How does a binder grip a patch of hydrophobic side chains when charged ones lie all around it? That is the problem posed by this site on the bacterial protein CbbY. Methionine, leucine, isoleucine and alanine sit among arginines and glutamates, on a surface made mostly of helices with some strand alongside. Covering the greasy groups is generally favorable, while burying a charge without a partner is costly.

The target's sequence is: MQNQSTHARLSCLRGLILDLDGVLADTEDIHRQAYNLAFREAGISLEWSYDDYRSRLIQSAGSKLQGVTVPDGIKDRTAFLDHLYDRKRRHYLELIRSPELKPRPGIVRLVDEALECGVALASASTCAREGAMAILHHCLGAERVRRFITIRAGDDAPRRKPAPDIYLLALEDLALPPENCIAIEDSLHGLEAAHAAGLWTLVTPSQYTVGDDFSPADQIAADLDQGNISIVSLDRDLLRTRIRNDTGLK

The binder is a nanobody, and it starts as: DVQLVESGGGLVQPGGSLRLSCAYSGSLSSSFYMDWYRQAPGKERELVAGIFVIEGLEADSTNYADSVKGRFTISRDSAKNTVYLQMNSLKPEDTAVYYCNAFRFLSGSGYDYWGQGTQVTVSS

Residues are numbered sequentially along each chain, not by an antibody scheme. The structures here are computed, and every verdict on binding is a prediction drawn from them, not a measurement.

In the starting model, the binder's CDR1 meets target residues E130, M133, H137 and A142. CDR2 shares some of that surface and extends to the helix carrying R90, L93, E94 and R97. CDR3 reaches the target's R146 and the strand from T150 to R152. Each step makes one change to the best design so far, which we call the incumbent.

We begin with F52Y, in CDR2, where the binder's phenylalanine rests against the target's M133 and H137. The variant is predicted to bind far worse, and the starting design stays. No reliable pose emerges, so there are no new contacts to inspect. Tyrosine adds only a hydroxyl, which suggests that this spot lacks either the room or a hydrogen-bonding partner for it.

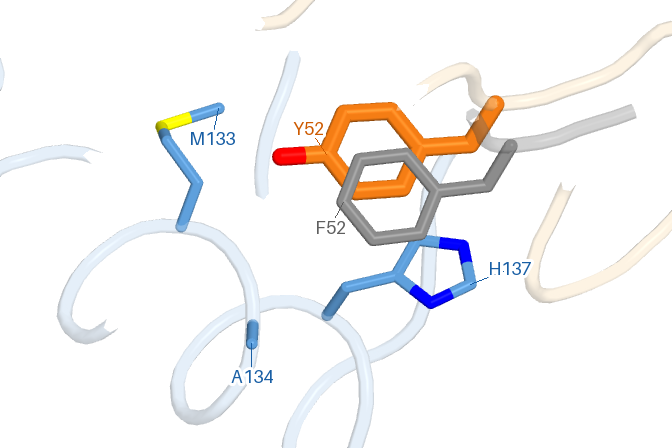
F52Y beside target M133, A134 and H137, with the old side chain in gray, the new one in orange and the target's residues in blue. Here and below, any dashes link polar atoms that lie close in one sampled model; the text counts only contacts that most of the models share.

The second step is G56E, also in CDR2. This glycine hydrogen-bonds through its backbone to the target's R90. The change is expected to hurt badly and is dropped. The model cannot place the binder with confidence. A glutamate near an arginine sounds attractive, but the target's E130 is also close, and the new charge may be repelled or poorly solvated.

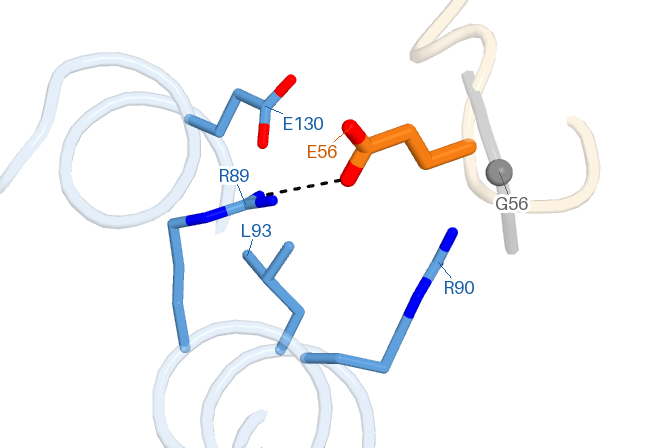
G56E with target R89, R90, L93 and E130.

Next comes G110P, in CDR3, at a glycine that only grazes the target's I149. This design is predicted to bind better and becomes the incumbent. The proline makes just glancing contact with target F148 and I149, while the binder's F105 trades contact with V145 for T150. Those contacts hardly explain the gain. Proline restricts the backbone, so it may hold the loop nearer its bound shape.

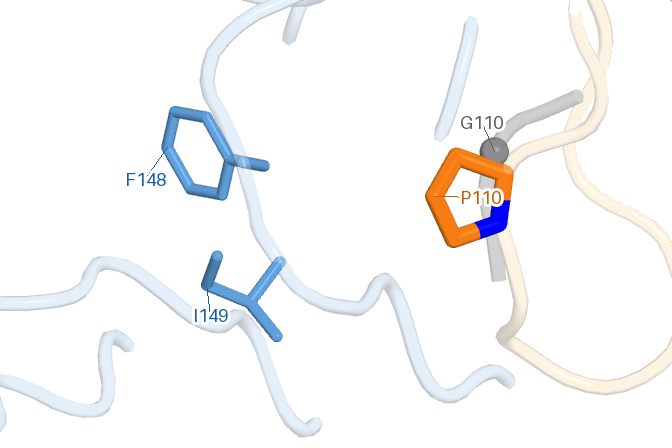
G110P next to target F148 and I149.

With P110 in place, we turn to F105L. This CDR3 phenylalanine lies against the target's M133, F148, T150 and I151. Predicted binding is far worse, and the incumbent stands. The variant has no dependable pose. Leucine is still hydrophobic, but it is smaller and not flat, so it probably cannot fill the space between helix and strand as the ring does.

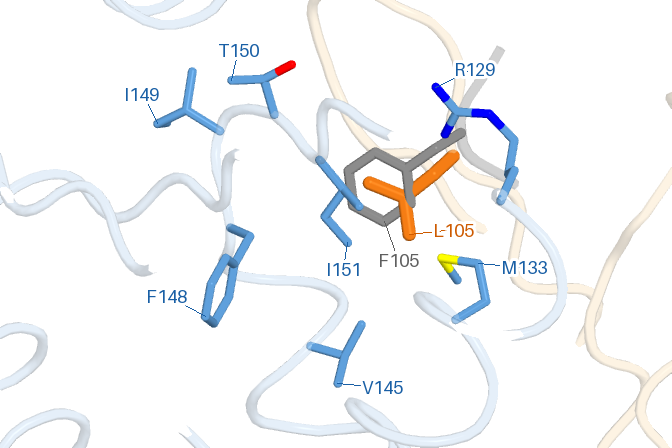
F105L among target M133, V145, F148, T150 and I151.

At the same position, F105K replaces the ring that touches target M133, F148, T150 and I151 with a long, flexible cation. The change is expected to hurt severely and is set aside. Again the complex has no trustworthy arrangement. A likely reason is that lysine gives up the ring's packing and brings a charge into largely nonpolar surroundings.

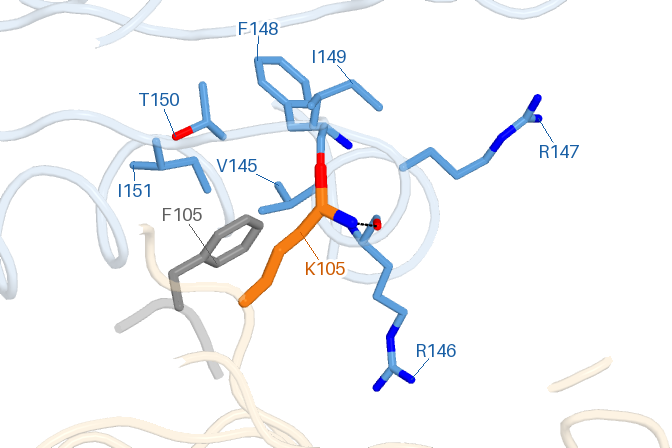
F105K alongside the target stretch from V145 to I151.

F105W offers those same neighbors of the phenylalanine a larger aromatic system. It is predicted to bind much worse, so F105 remains. This time there is a pose to read: tryptophan touches the target's M133, V145 and I151, but no longer F148 or T150. The extra bulk seems to force a different seating, which suggests that shape matters here as well as aromatic character.

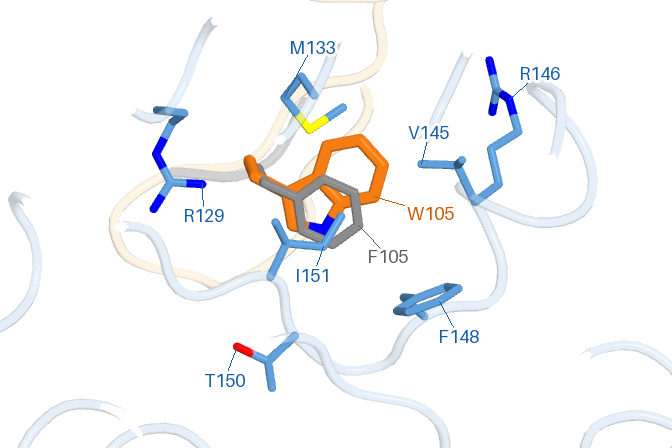
F105W with target M133, V145, F148, T150 and I151.

Further along CDR3 is S107P, at a serine whose backbone hydrogen-bonds to the target's R152. The variant is predicted to bind far worse and is not kept. The hydrogen bond disappears, and the proline merely brushes target R129, R152 and D156. Proline has no amide hydrogen and allows few backbone angles, so it probably spoils the geometry that this segment needs against the strand.

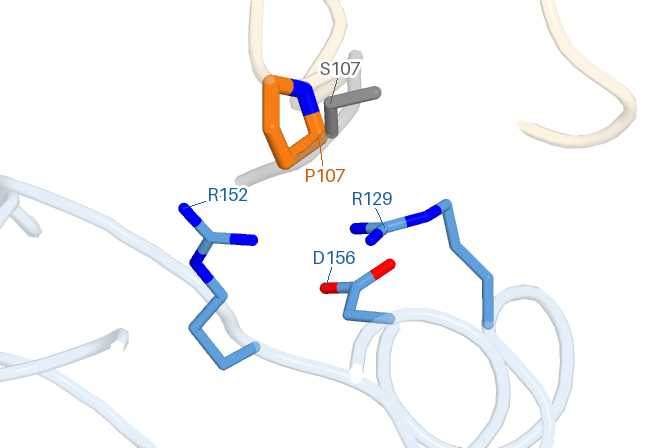
S107P near target R129, R152 and D156.

The eighth step is F103W, in CDR3, where the phenylalanine leans on the target's R146. The change is expected to help, and W103 joins P110 in the incumbent. Tryptophan keeps the R146 contact and extends to target A142 and V145. Elsewhere, the binder's framework Y37 gains a hydrogen bond to R146, and its S30 recovers one to E130 seen in the starting model. The broader ring plausibly covers more of the helix while offering the arginine a good aromatic face.

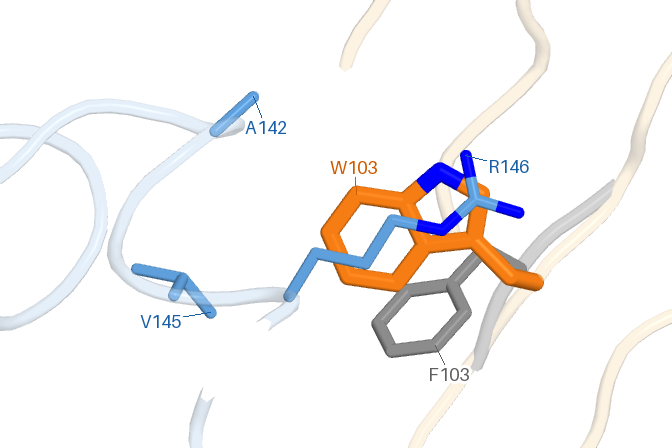
F103W against target A142, V145 and R146.

Now we return to CDR2 for G56L. In the incumbent, this glycine makes only faint contact with the target's R90. The new design is predicted to bind better, and L56 is carried forward. Leucine nestles against target R90, L93 and E130, its backbone hydrogen-bonds to R90, and the binder's L57 now reaches R97. Charged residues have hydrocarbon stems, and a neutral side chain can probably pack against these without the electrostatic cost that glutamate may have paid.

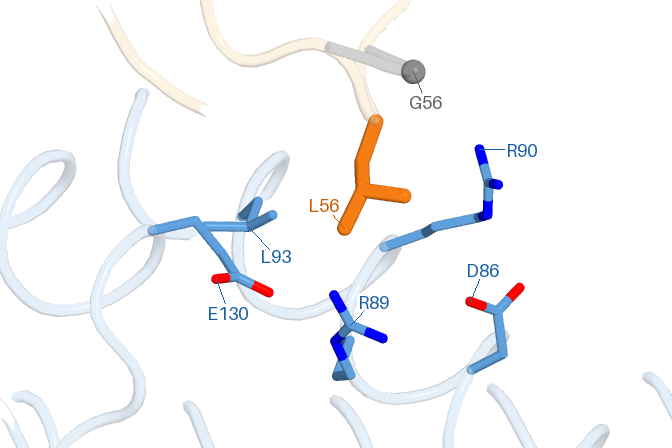
G56L with target D86, R89, R90, L93 and E130.

Next door is L57N, at a CDR2 leucine that lies across the target's L93, E94 and R97. The change is expected to hurt a great deal, and leucine stays. No convincing pose is found. Asparagine is similar in size but polar, so the likely loss is hydrophobic contact with L93 and the stems of its charged neighbors.

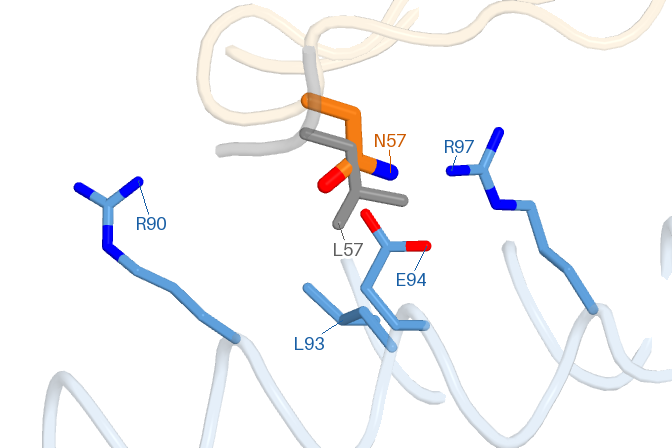
L57N laid onto the earlier design's pose, with target R90, L93, E94 and R97.

L57F puts an aromatic ring in place of that same leucine, the one touching target L93, E94 and R97. It is predicted to bind worse, and the incumbent holds. Phenylalanine keeps L93 and R97 but loses E94, and the binder's L56 loses its backbone hydrogen bond to R90. Staying hydrophobic appears to limit the damage compared with asparagine, though the ring may nudge the loop out of position.

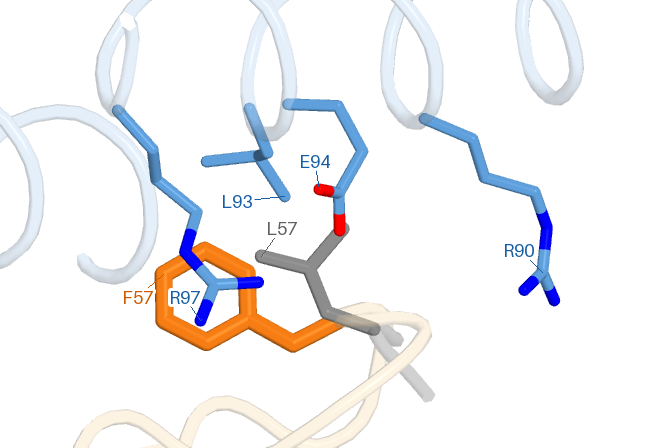
L57F beside target R90, L93, E94 and R97.

Step twelve is F105Y, back in CDR3, where the phenylalanine currently contacts the target's M133, F148 and I151. The change is expected to hurt and is not adopted. Tyrosine preserves that packing and adds hydrogen bonds to the backbone of target V145, R146 and F148, so the contacts alone do not explain the result. Perhaps those bonds fail to repay the cost of stripping water from the hydroxyl. The loss is milder than with leucine, lysine or tryptophan, consistent with a space shaped for a phenyl ring.

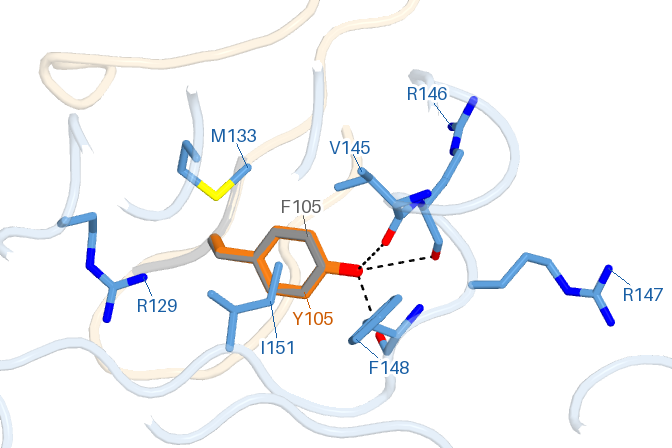
F105Y among target M133, V145, R146, F148 and I151.

F52Y then comes up again, now in a binder carrying L56, W103 and P110. The CDR2 phenylalanine still sits against the target's M133 and H137. Once more the variant is predicted to bind far worse, without a reliable pose, and F52 is retained. Seeing this in both backgrounds suggests that the trouble with the hydroxyl is local.

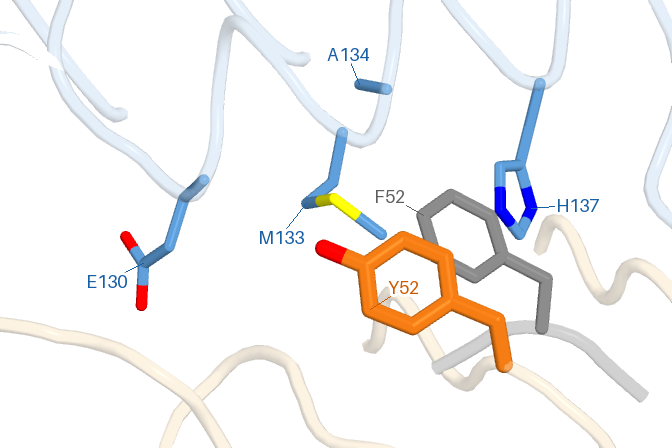
F52Y with target E130, M133, A134 and H137.

The next change is R104F, at a CDR3 arginine that has no lasting contact with the target. The variant is predicted to bind better and takes over as the incumbent. Phenylalanine has no lasting contact either, so the interface offers no direct explanation. The ring might stabilize the loop, or removing a positive charge might ease the approach to an arginine-rich surface, but both ideas are conjecture.

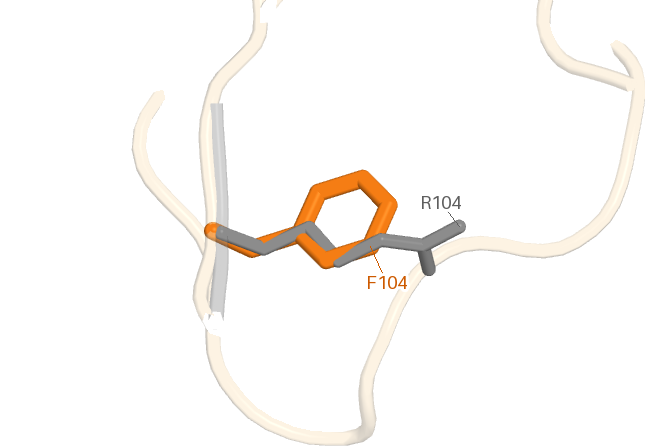
R104F, with no target residue close enough to be drawn.

In CDR1 we have Y33L. The tyrosine hydrogen-bonds to the target's H137 and presses against both H137 and A142. The change is expected to hurt greatly, so Y33 stays. Leucine retains only A142. The binder's F52 and F105 pick up some packing, but its Y37 loses the bond to R146, I54 loses A134 and W103 loses A142. Tyrosine probably both secures the histidine and helps set how the surrounding residues sit.

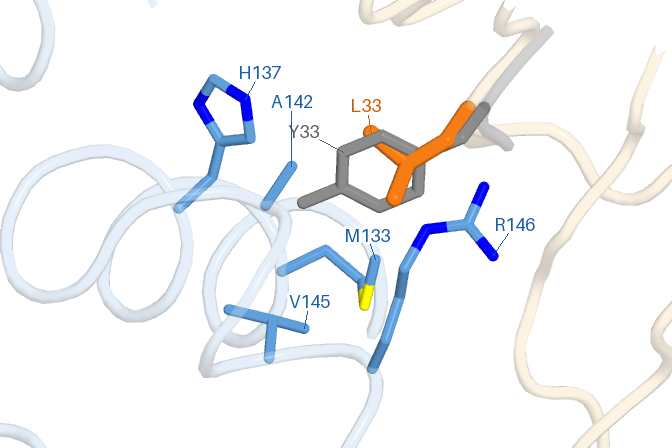
Y33L near target M133, H137, A142, V145 and R146.

G108I brings us to a CDR3 glycine whose backbone hydrogen-bonds to the target's T150 and pairs with the backbone of I151. This variant is predicted to bind worse, and the glycine is kept. Isoleucine touches target D173 and the binder's L106 gains a backbone hydrogen bond to R129, but the bonds from position 108 to the strand are gone. A branched side chain likely prevents the close approach that glycine allows.

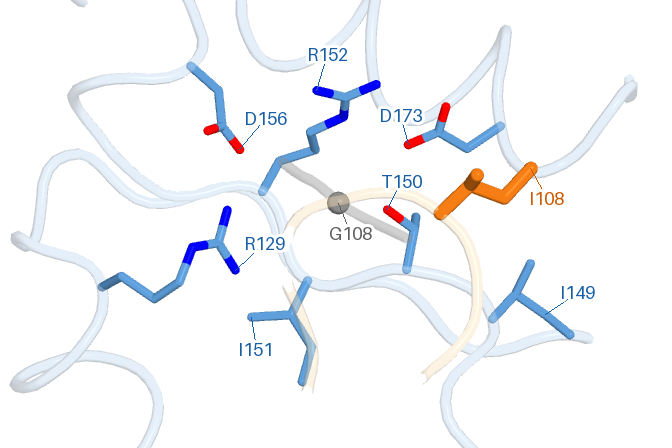
G108I with target R129, T150, I151, R152 and D173.

The best design overall therefore carries G56L, F103W, R104F and G110P. It is predicted to bind far better than the starting nanobody, and its interface is modelled with confidence.

Its sequence is: DVQLVESGGGLVQPGGSLRLSCAYSGSLSSSFYMDWYRQAPGKERELVAGIFVIELLEADSTNYADSVKGRFTISRDSAKNTVYLQMNSLKPEDTAVYYCNAWFFLSGSPYDYWGQGTQVTVSS

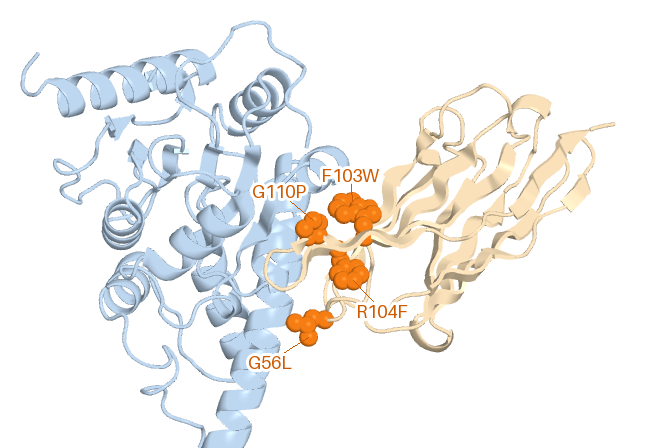
The whole final complex, with the target in pale blue, the binder in pale orange and the side chains that differ from the start as orange spheres.

So what does this target want from a binder? Around its M133, H137 and I151, the predictions favor closely fitted aromatics: plain phenylalanine at binder positions 52 and 105, and tyrosine at 33 to bond with the histidine. At the target's R146 they favor the broad ring of binder W103, alongside salt bridges from D35 and D112 and hydrogen bonds from Y37 and N101, although those polar residues are never varied. Along the helix bearing target L93, they favor leucine at binder positions 56 and 57, despite the charges nearby.

In CDR3, the predictions favor keeping S107 and G108, whose backbones bond to the target's strand, together with F104 and P110, which seem to act indirectly. They argue against glutamate at 56, asparagine or phenylalanine at 57, leucine at 33, an added hydroxyl at 52 or 105, and a smaller, larger or charged side chain at 105. Proline at 107 and bulk at 108 are disfavored too, most likely because the binder's grip there depends on its backbone.